# Mutating a nanobody against an Hpt domain protein

The target is an Hpt domain-containing protein from Erythrobacteraceae.

Target sequence: MRMLPRSLDTALATAVGPDPALHRELRDALLESVERQVDLLRQARGDAHWYTVSARIRGLAVSFMDEDLTTVADAALLSAPGEPVVIDELTRWIEQTREEPIPG

Starting nanobody, numbered sequentially along the chain: QVQLQESGGGLVQAGGSLRLSCAASGTIFSLDTYGWYRQAPGKERELVAGILVNGKLLYADSVKSRFTISRDNAKNTVYLQMNSLKPEDTAVYYCAAIAYFPEVTRYWGQGTQVTVSS

A model of the two together, with the target as the first chain:
């Protein structure tokens, strides 16, 4: 059931080469940052707060060249605060990223 | 600066069709995300359809298969084709666009009324 490599894994491998410790460190930093922002999204009480946090997630995604996360963030920017589909997709991204085997 | 102007609203009988247009002026059309929203009296504004910068389409469950969002880059215009209209589709429809540079900014149009009679 192993799926094709995600764009994040490809981008990290291109940027840092075969050093698994550095690759893991960068992936963990992104994951921690996204987890913090998703927690803020869950607490967002208005459109402005939701929009601001969604834009931060997009910035992280673009900086790490993660196309899947960028797409979910773009959907969040169009969505009403608390949209369950967006929260579910972000949660799934976190779970998949945490569970992904370390390449190399 | 970005300005959005909706058109194409009006009165239509149930089962009928309308095509909404959103003309964008400025430099945002070819790289931006667009959404169509609606707001019925006493209700919150809701996303009806979206087209993301990568071309992915989003639809609310209530309009899936009846509404189609599209864009025409040559005319800097985004469309919402609404078929099989129902009285519960009655609302003011708004176009929104997201510009990503220099910073992420959302722009709204003024809205166009759609009224679906029984």
């Amino acid at each position: 059931m192993r799926m094709l490599p995600r764009s994040l894994d490809t981008a990290l491998a291109t940027a840092v080469g075969p050093d698994p410790a550095l690759h893991r460190e960068l992936r963990d930093a992104l994951l921690e940052s996204v987890e913090r922002q998703v927690d803020l999204l869950r607490q967002a009480r208005g459109d402005a707060h939701w929009y601001t946090v969604s834009a931060r997630i997009r910035g992280l995604a673009v900086s790490f060249m993660d196309e899947d996360l960028t797409t979910v963030a773009d959907a969040a920017l169009l969505s009403a605060p608390g949209e369950p589909v967006v929260i579910d997709e972000l949660t799934r991204w976190i779970e998949q990223t945490r569970e992904e085997p370390i390449p190399g | 600066q970005v300005q959005l102007q909706e058109s194409g609203g009006g009165l239509v009988q149930a089962g009928g069709s309308l095509r909404l247009s959103c003309a964008a002026s400025g430099t945002i059309f070819s790289l931006d995300t667009y959404g169509w929203y609606r707001q019925a009296p006493g209700k919150e504004r809701e996303l009806v359809a979206g087209i993301l910068v990568n071309g992915k389409l989003l639809y609310a469950d209530s309009v899936k298969s009846r509404f189609t969002i599209s864009r025409d880059n040559a005319k800097n215009t985004v469309y919402l084709q609404m078929n099989s209209l129902k009285p519960e589709d009655t609302a003011v429809y708004y176009c929104a666009a997201i510009a990503y540079f220099p910073e992420v900014t959302r722009y709204w149009g003024q809205g166009t009324q759609v009224t679906v009679s029984s």

All structures and binding changes here are computed predictions, not lab measurements.

## CDR1 and CDR3

The first variant carries p.Asp32Asn in the binder's CDR1, where Asp32 makes no lasting contact with the target. The mutation yields a binder predicted to be tighter, and this becomes the working design. Asn32 makes no lasting contact either. Losing a negative charge may help near an acidic target, but the contacts do not explain the gain.

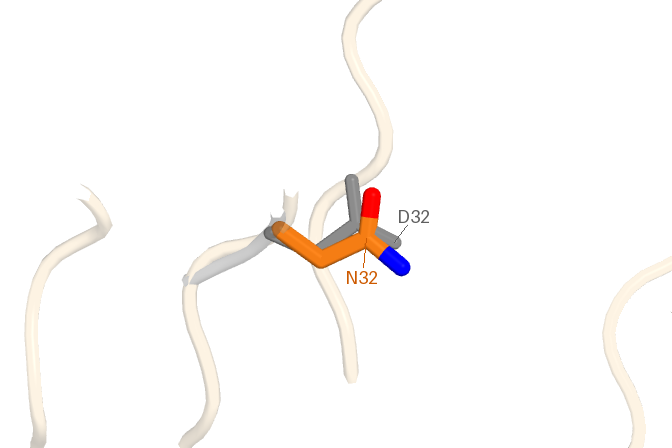
The site of p.Asp32Asn, with the old side chain gray and the new one orange; target residues, blue in these close-ups, are too distant to appear. Here and below, any dashes link polar atoms that lie close in one sampled model; the text follows the consensus of the predictions, so the two can differ.

Next come p.Tyr100Trp and p.Thr105Ala in CDR3. Tyr100 lies against the target's Arg58 and Asp74 and hydrogen-bonds to Asp74, while the backbone of Thr105 bonds to target Tyr51. With both mutations, the modelled complex appears far less stable than the working design, and they are dropped. No reliable binding pose emerges. Tryptophan is bulkier and lacks tyrosine's hydroxyl, making it a plausible culprit, though the two effects cannot be separated.

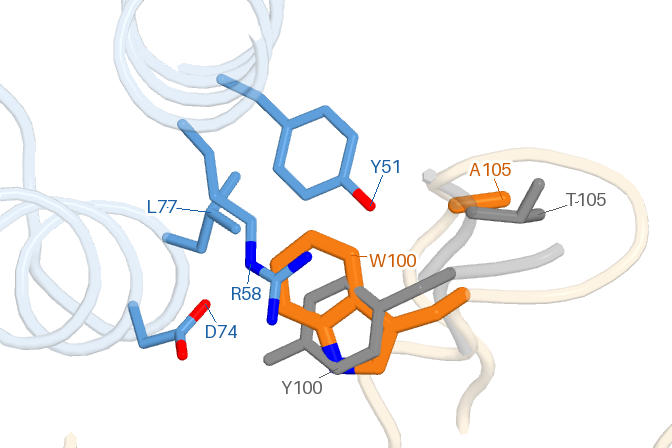
Mutations p.Tyr100Trp and p.Thr105Ala overlaid on the working design's pose, with target Tyr51, Arg58, Asp74 and Leu77.

Another variant pairs p.Leu31Ala, at a CDR1 position with no regular target contact, with p.Thr105Ser, at the residue whose backbone bonds to target Tyr51. Given these, the model expects improved binding, and both are kept. Ser105 preserves the bond, which needs no particular side chain, and Ala31 stays out of contact. With the contacts unchanged, it is unclear which mutation helps or why.

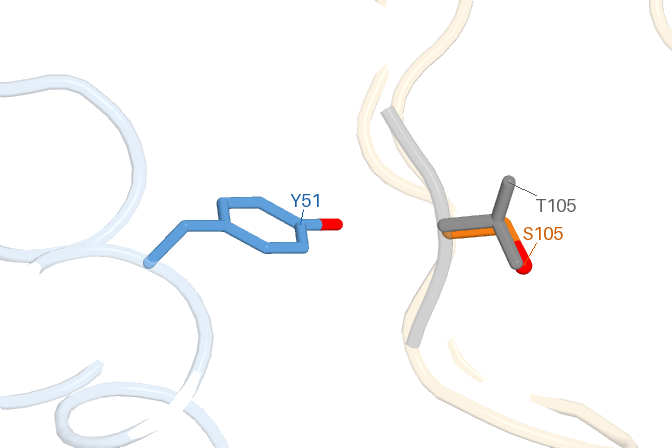
Mutation p.Thr105Ser beside target Tyr51.

## Around the target's Leu78 and Asp74

The binder's Gly35 in CDR1 and Gly50 in CDR2 only graze target Leu78. Introducing p.Gly35Leu and p.Gly50Trp leaves a much weaker predicted binder, so the glycines stay. The model cannot place this variant with confidence. Leu78 is already surrounded by the binder's Thr33, Tyr37, Leu47 and Ile98, and the large side chains probably fill space that it needs.

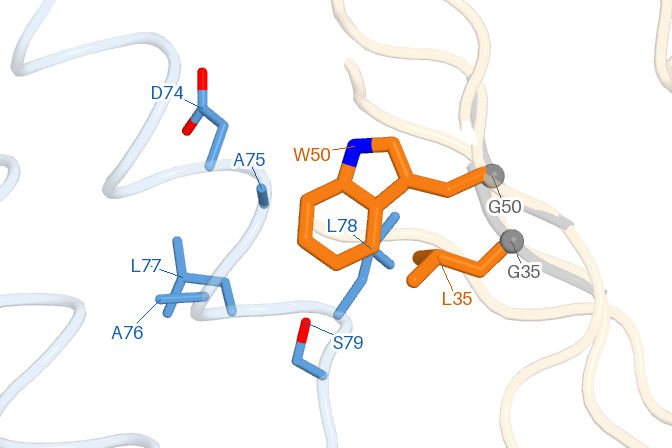
Mutations p.Gly35Leu and p.Gly50Trp overlaid on the working design's pose, facing target residues Asp74 through Ser79.

Three CDR3 mutations arrive together: p.Tyr100Phe, p.Val104Phe and p.Arg106Gly. Tyr100 engages target Arg58 and Asp74, and Val104 rests on target Tyr51, Ala55 and Leu77. Arg106 forms a salt bridge with target Asp47 and meets Tyr51 through packing and a backbone hydrogen bond.

The trio yields a far looser binder in the prediction and is discarded. There is no trustworthy pose to inspect. Removing a hydroxyl, enlarging a packed side chain and deleting a charge could each contribute.

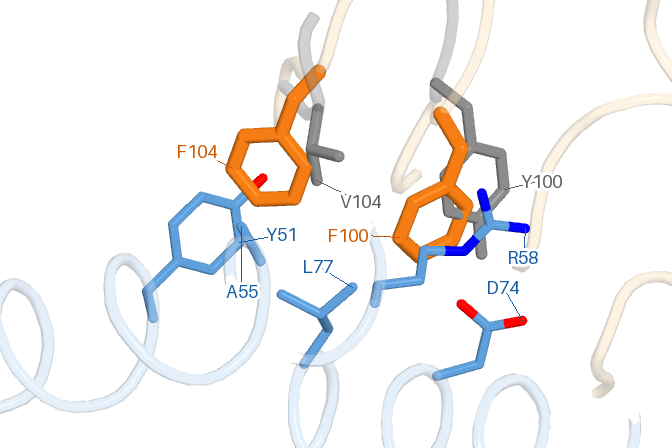
Mutations p.Val104Phe and p.Tyr100Phe overlaid on the working design's pose, with target Tyr51, Ala55, Arg58, Asp74 and Leu77.

The next pair is p.Leu58Trp, at a CDR2 residue that sits on target Ala75, and p.Tyr100His, at the partner of target Arg58 and Asp74. The predicted complex appears much less stable than the working design, and neither is kept.

His100 packs against Arg58 and hydrogen-bonds to it but loses Asp74, perhaps because it is too short. Trp58 finds no stable contact, and the binder's Leu52 trades Ala75 for target Thr71. The loosened hold on both Asp74 and Ala75 likely accounts for the drop.

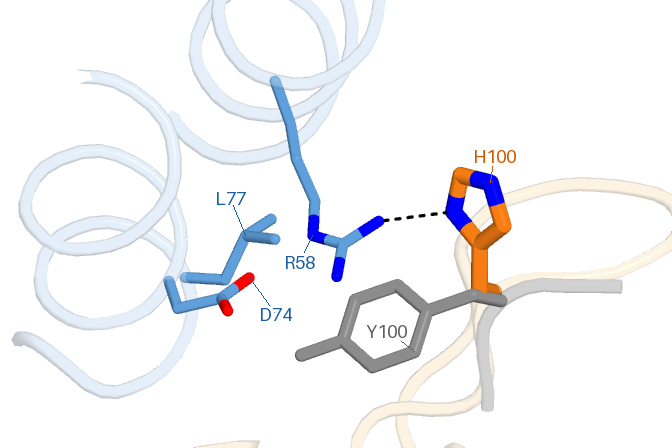
Mutation p.Tyr100His with target Arg58, Asp74 and Leu77.

## CDR2 and its surroundings

In CDR2, p.Leu52Ser replaces a residue packed against target Asp74 and Ala75, and p.Asn54Tyr replaces one hydrogen-bonded to target Thr71. The model expects diminished binding, so the working design stands.

The nanobody shifts on the target. Ser52 now bonds to Thr71, Tyr54 lies against target Glu67 and Thr70, and the framework residues Tyr37 and Leu47 reach target Ser79 and Glu83, respectively. Meanwhile, Thr33 and Leu47 let go of Leu78, and Tyr37 loses its bond to that residue's backbone. The new contacts apparently cannot make up for a poorer grip on Leu78.

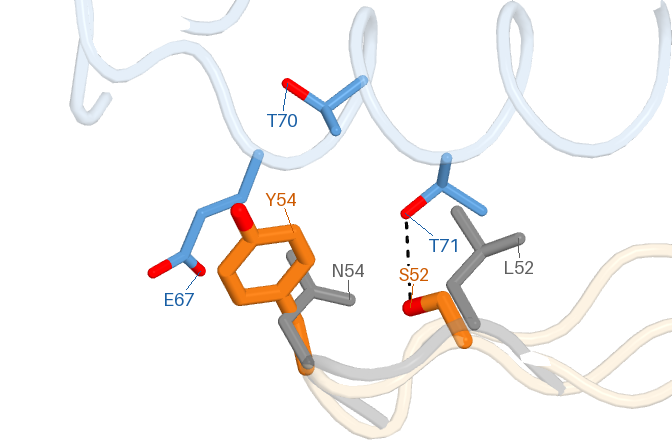
Mutations p.Leu52Ser and p.Asn54Tyr, with the previous binder overlaid on the new pose near target Glu67, Thr70 and Thr71.

The mutations p.Leu57Thr in CDR2 and p.Ala99Asp and p.Phe101Thr in CDR3 all affect residues without a persistent target contact. They leave an about equally good predicted binder and are not adopted. The replacements also stay off the target, although the binder's Leu52 picks up target Thr71. These positions seem to accept polar side chains because they do little of the packing.

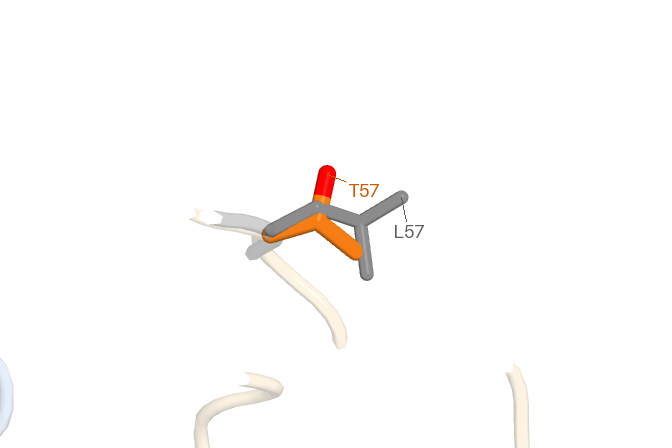
The site of p.Leu57Thr, with no target residue near enough to draw.

On its own, p.Leu52Phe changes the binder's contact with target Asp74 and Ala75. It yields a much looser predicted binder, and leucine stays. No convincing pose is found. Phenylalanine is also hydrophobic, so shape is the likely problem: a rigid ring may not fit where a branched chain nestles against the helix.

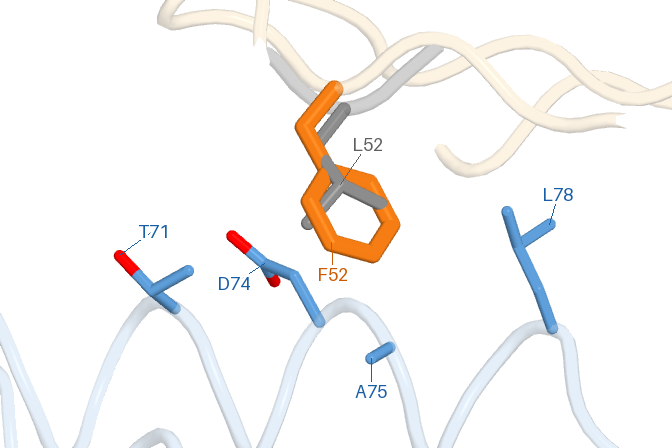
Mutation p.Leu52Phe overlaid on the working design's pose, with target Thr71, Asp74, Ala75 and Leu78.

## Positions 100 and 50

Another single mutation, p.Tyr100Leu, replaces the binder residue that spans target Arg58 and Asp74. The modelled complex appears far less stable, and tyrosine is retained. Leu100 still touches Arg58 but has neither packing nor a hydrogen bond with Asp74. A new bond from the backbone of the binder's Val104 to target Tyr51 does not compensate. This suggests that the site needs tyrosine's reach and polar tip as well as its hydrophobic surface.

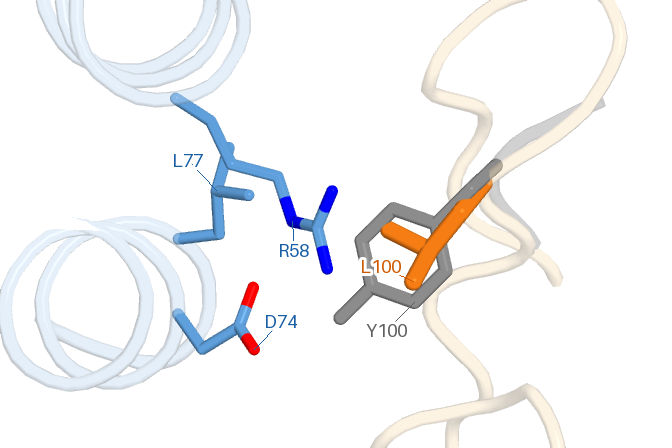
Mutation p.Tyr100Leu with target Arg58, Asp74 and Leu77.

With p.Gly50Ser, a small side chain appears where the binder just brushes target Leu78. The model expects greatly diminished binding, and the mutation is rejected. As with the earlier variant containing Trp50, no dependable pose results. Even serine may crowd Leu78, or the binder's backbone may need glycine here.

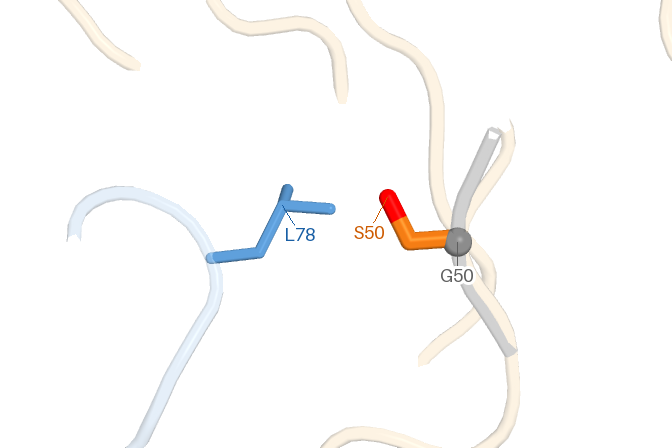
Mutation p.Gly50Ser overlaid on the working design's pose, beside target Leu78.

## CDR3 and the target's Tyr51 and Arg58

The next variant combines p.Ile28Thr in CDR1 with p.Phe101Tyr and p.Val104Ile in CDR3. Only Val104 has consistent target contacts, with Tyr51, Ala55 and Leu77. The combination leaves a stronger predicted binder, and all three mutations enter the working design.

Ile104 keeps Ala55 and Leu77 and exchanges Tyr51 for target Arg58, while Thr28 and Tyr101 stay clear of the target. One extra carbon may fill the space better, but no variant tests Ile104 alone.

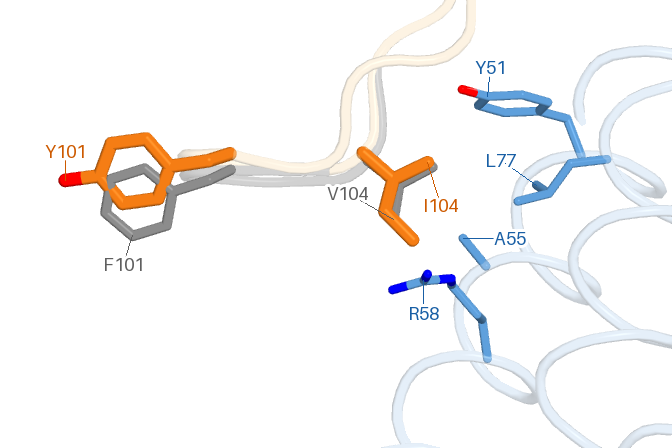
Mutations p.Val104Ile and p.Phe101Tyr with target Tyr51, Ala55, Arg58 and Leu77.

In this new background, p.Tyr100Leu again replaces the tyrosine touching target Arg58 and Asp74. It yields a far looser binder in the model and is set aside. Leu100 holds only Arg58, although the binder's Ile104 gains contact with target Tyr51. The repeat strengthens the inference that reaching Asp74 matters.

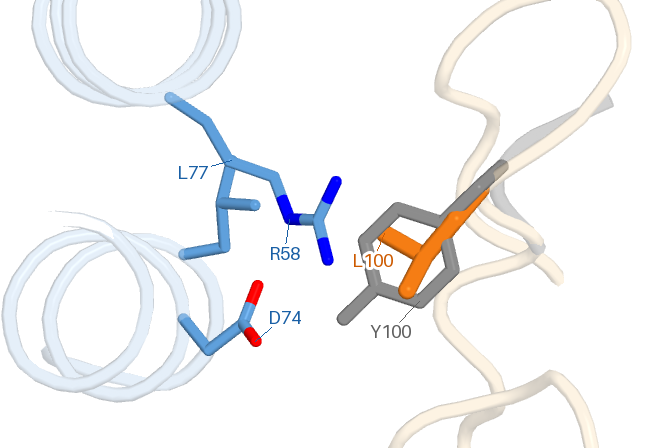
Mutation p.Tyr100Leu in the updated binder, with target Arg58, Asp74 and Leu77.

The mutation p.Arg106His swaps the binder residue that pairs with target Asp47 and contacts Tyr51. The predicted complex appears about as stable as the working design, which keeps arginine.

His106 loses the salt bridge and the backbone bond to Tyr51, yet still packs on that ring and hydrogen-bonds to the backbone of target Leu77. The binder's Leu52 also gains target Leu78. The salt bridge therefore looks replaceable, at least when other contacts step in.

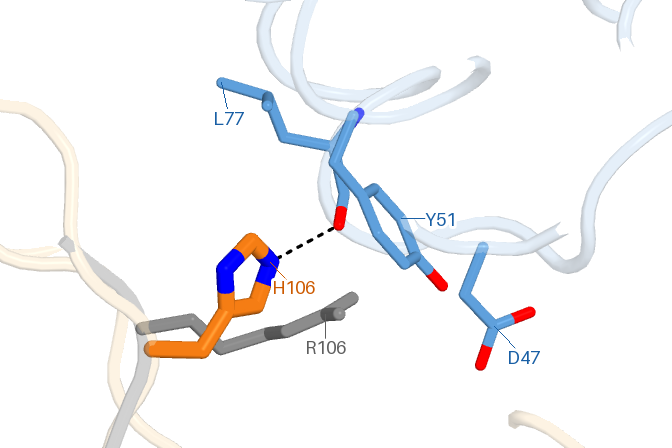
Mutation p.Arg106His with target Asp47, Tyr51 and Leu77.

## Thr33 and the target's Asp74 and Leu78

One variant brings together p.Thr33Ser, p.Gly35Glu and p.Tyr100Arg. Thr33 rests against target Leu78, Gly35 skims it, and Tyr100 spans target Arg58 and Asp74. The model expects sharply diminished binding, and none is carried forward. It offers no credible pose. Glu35 could bury a charge beside Leu78 and Arg100 could repel Arg58, but no single mutation can be blamed.

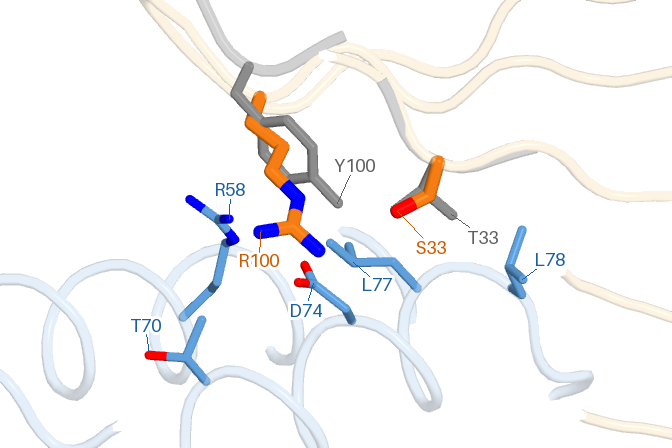
Mutations p.Tyr100Arg and p.Thr33Ser overlaid on the working design's pose, with target Arg58, Thr70, Asp74, Leu77 and Leu78.

The pair p.Thr33Gln and p.Ser105Glu changes a binder residue packed on target Leu78 and one that by now only lightly touches target Tyr51. It leaves a weaker predicted binder and is not kept.

Gln33 retains Leu78, packs on target Asp74 and bonds to its backbone, while the backbone of Glu105 bonds to Tyr51. However, the binder's Tyr100 loses its packing on Asp74. The longer glutamine may intrude on that contact, or the added negative charge may be unfavorable.

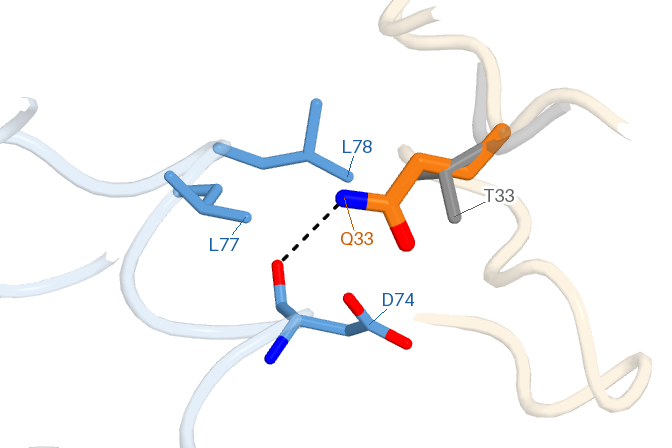
Mutation p.Thr33Gln with target Asp74, Leu77 and Leu78.

## What this target wants from a binder

The best design carries p.Ile28Thr, p.Leu31Ala, p.Asp32Asn, p.Phe101Tyr, p.Val104Ile and p.Thr105Ser. It has a confidently modelled interface and is predicted to bind far better than the starting nanobody.

Its sequence: QVQLQESGGGLVQAGGSLRLSCAASGTTFSANTYGWYRQAPGKERELVAGILVNGKLLYADSVKSRFTISRDNAKNTVYLQMNSLKPEDTAVYYCAAIAYYPEISRYWGQGTQVTVSS

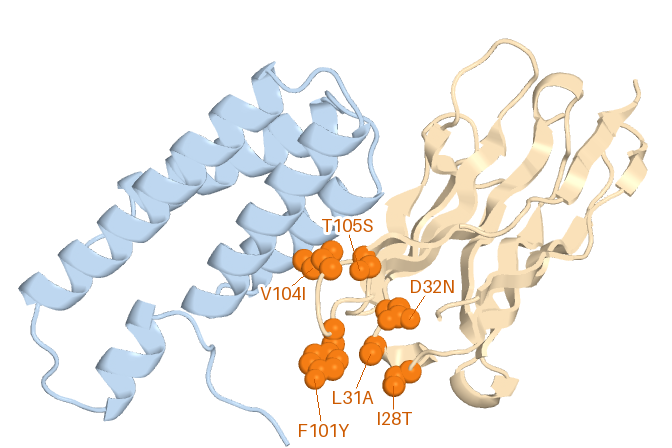
The final complex, with the target pale blue, the binder pale orange and side chains that differ from the start as orange spheres.

The predictions favor a close fit around the target's Leu78, supplied by the binder's Thr33, Tyr37, Leu47 and Ile98, with Tyr37 also bonding to its backbone. Glycine is preferred at binder position 50 and probably at 35, which was only changed in combination.

They also favor tyrosine at binder position 100, packing on target Arg58 and hydrogen-bonding to Asp74. Every variant replacing it fares far worse, though only leucine was tested alone. In CDR2, the preferred arrangement has leucines at 52 and 58 against target Ala75, and Asn54 bonded to target Thr71. Binder position 104 suits a branched hydrophobic residue, while 106 accepts arginine or histidine against target Tyr51.

The predicted gains come with modest changes, mostly outside the direct contacts. The changes to avoid are added bulk or charge around target Leu78, a bulky ring at binder position 52, and anything that pulls Tyr100 away from target Asp74.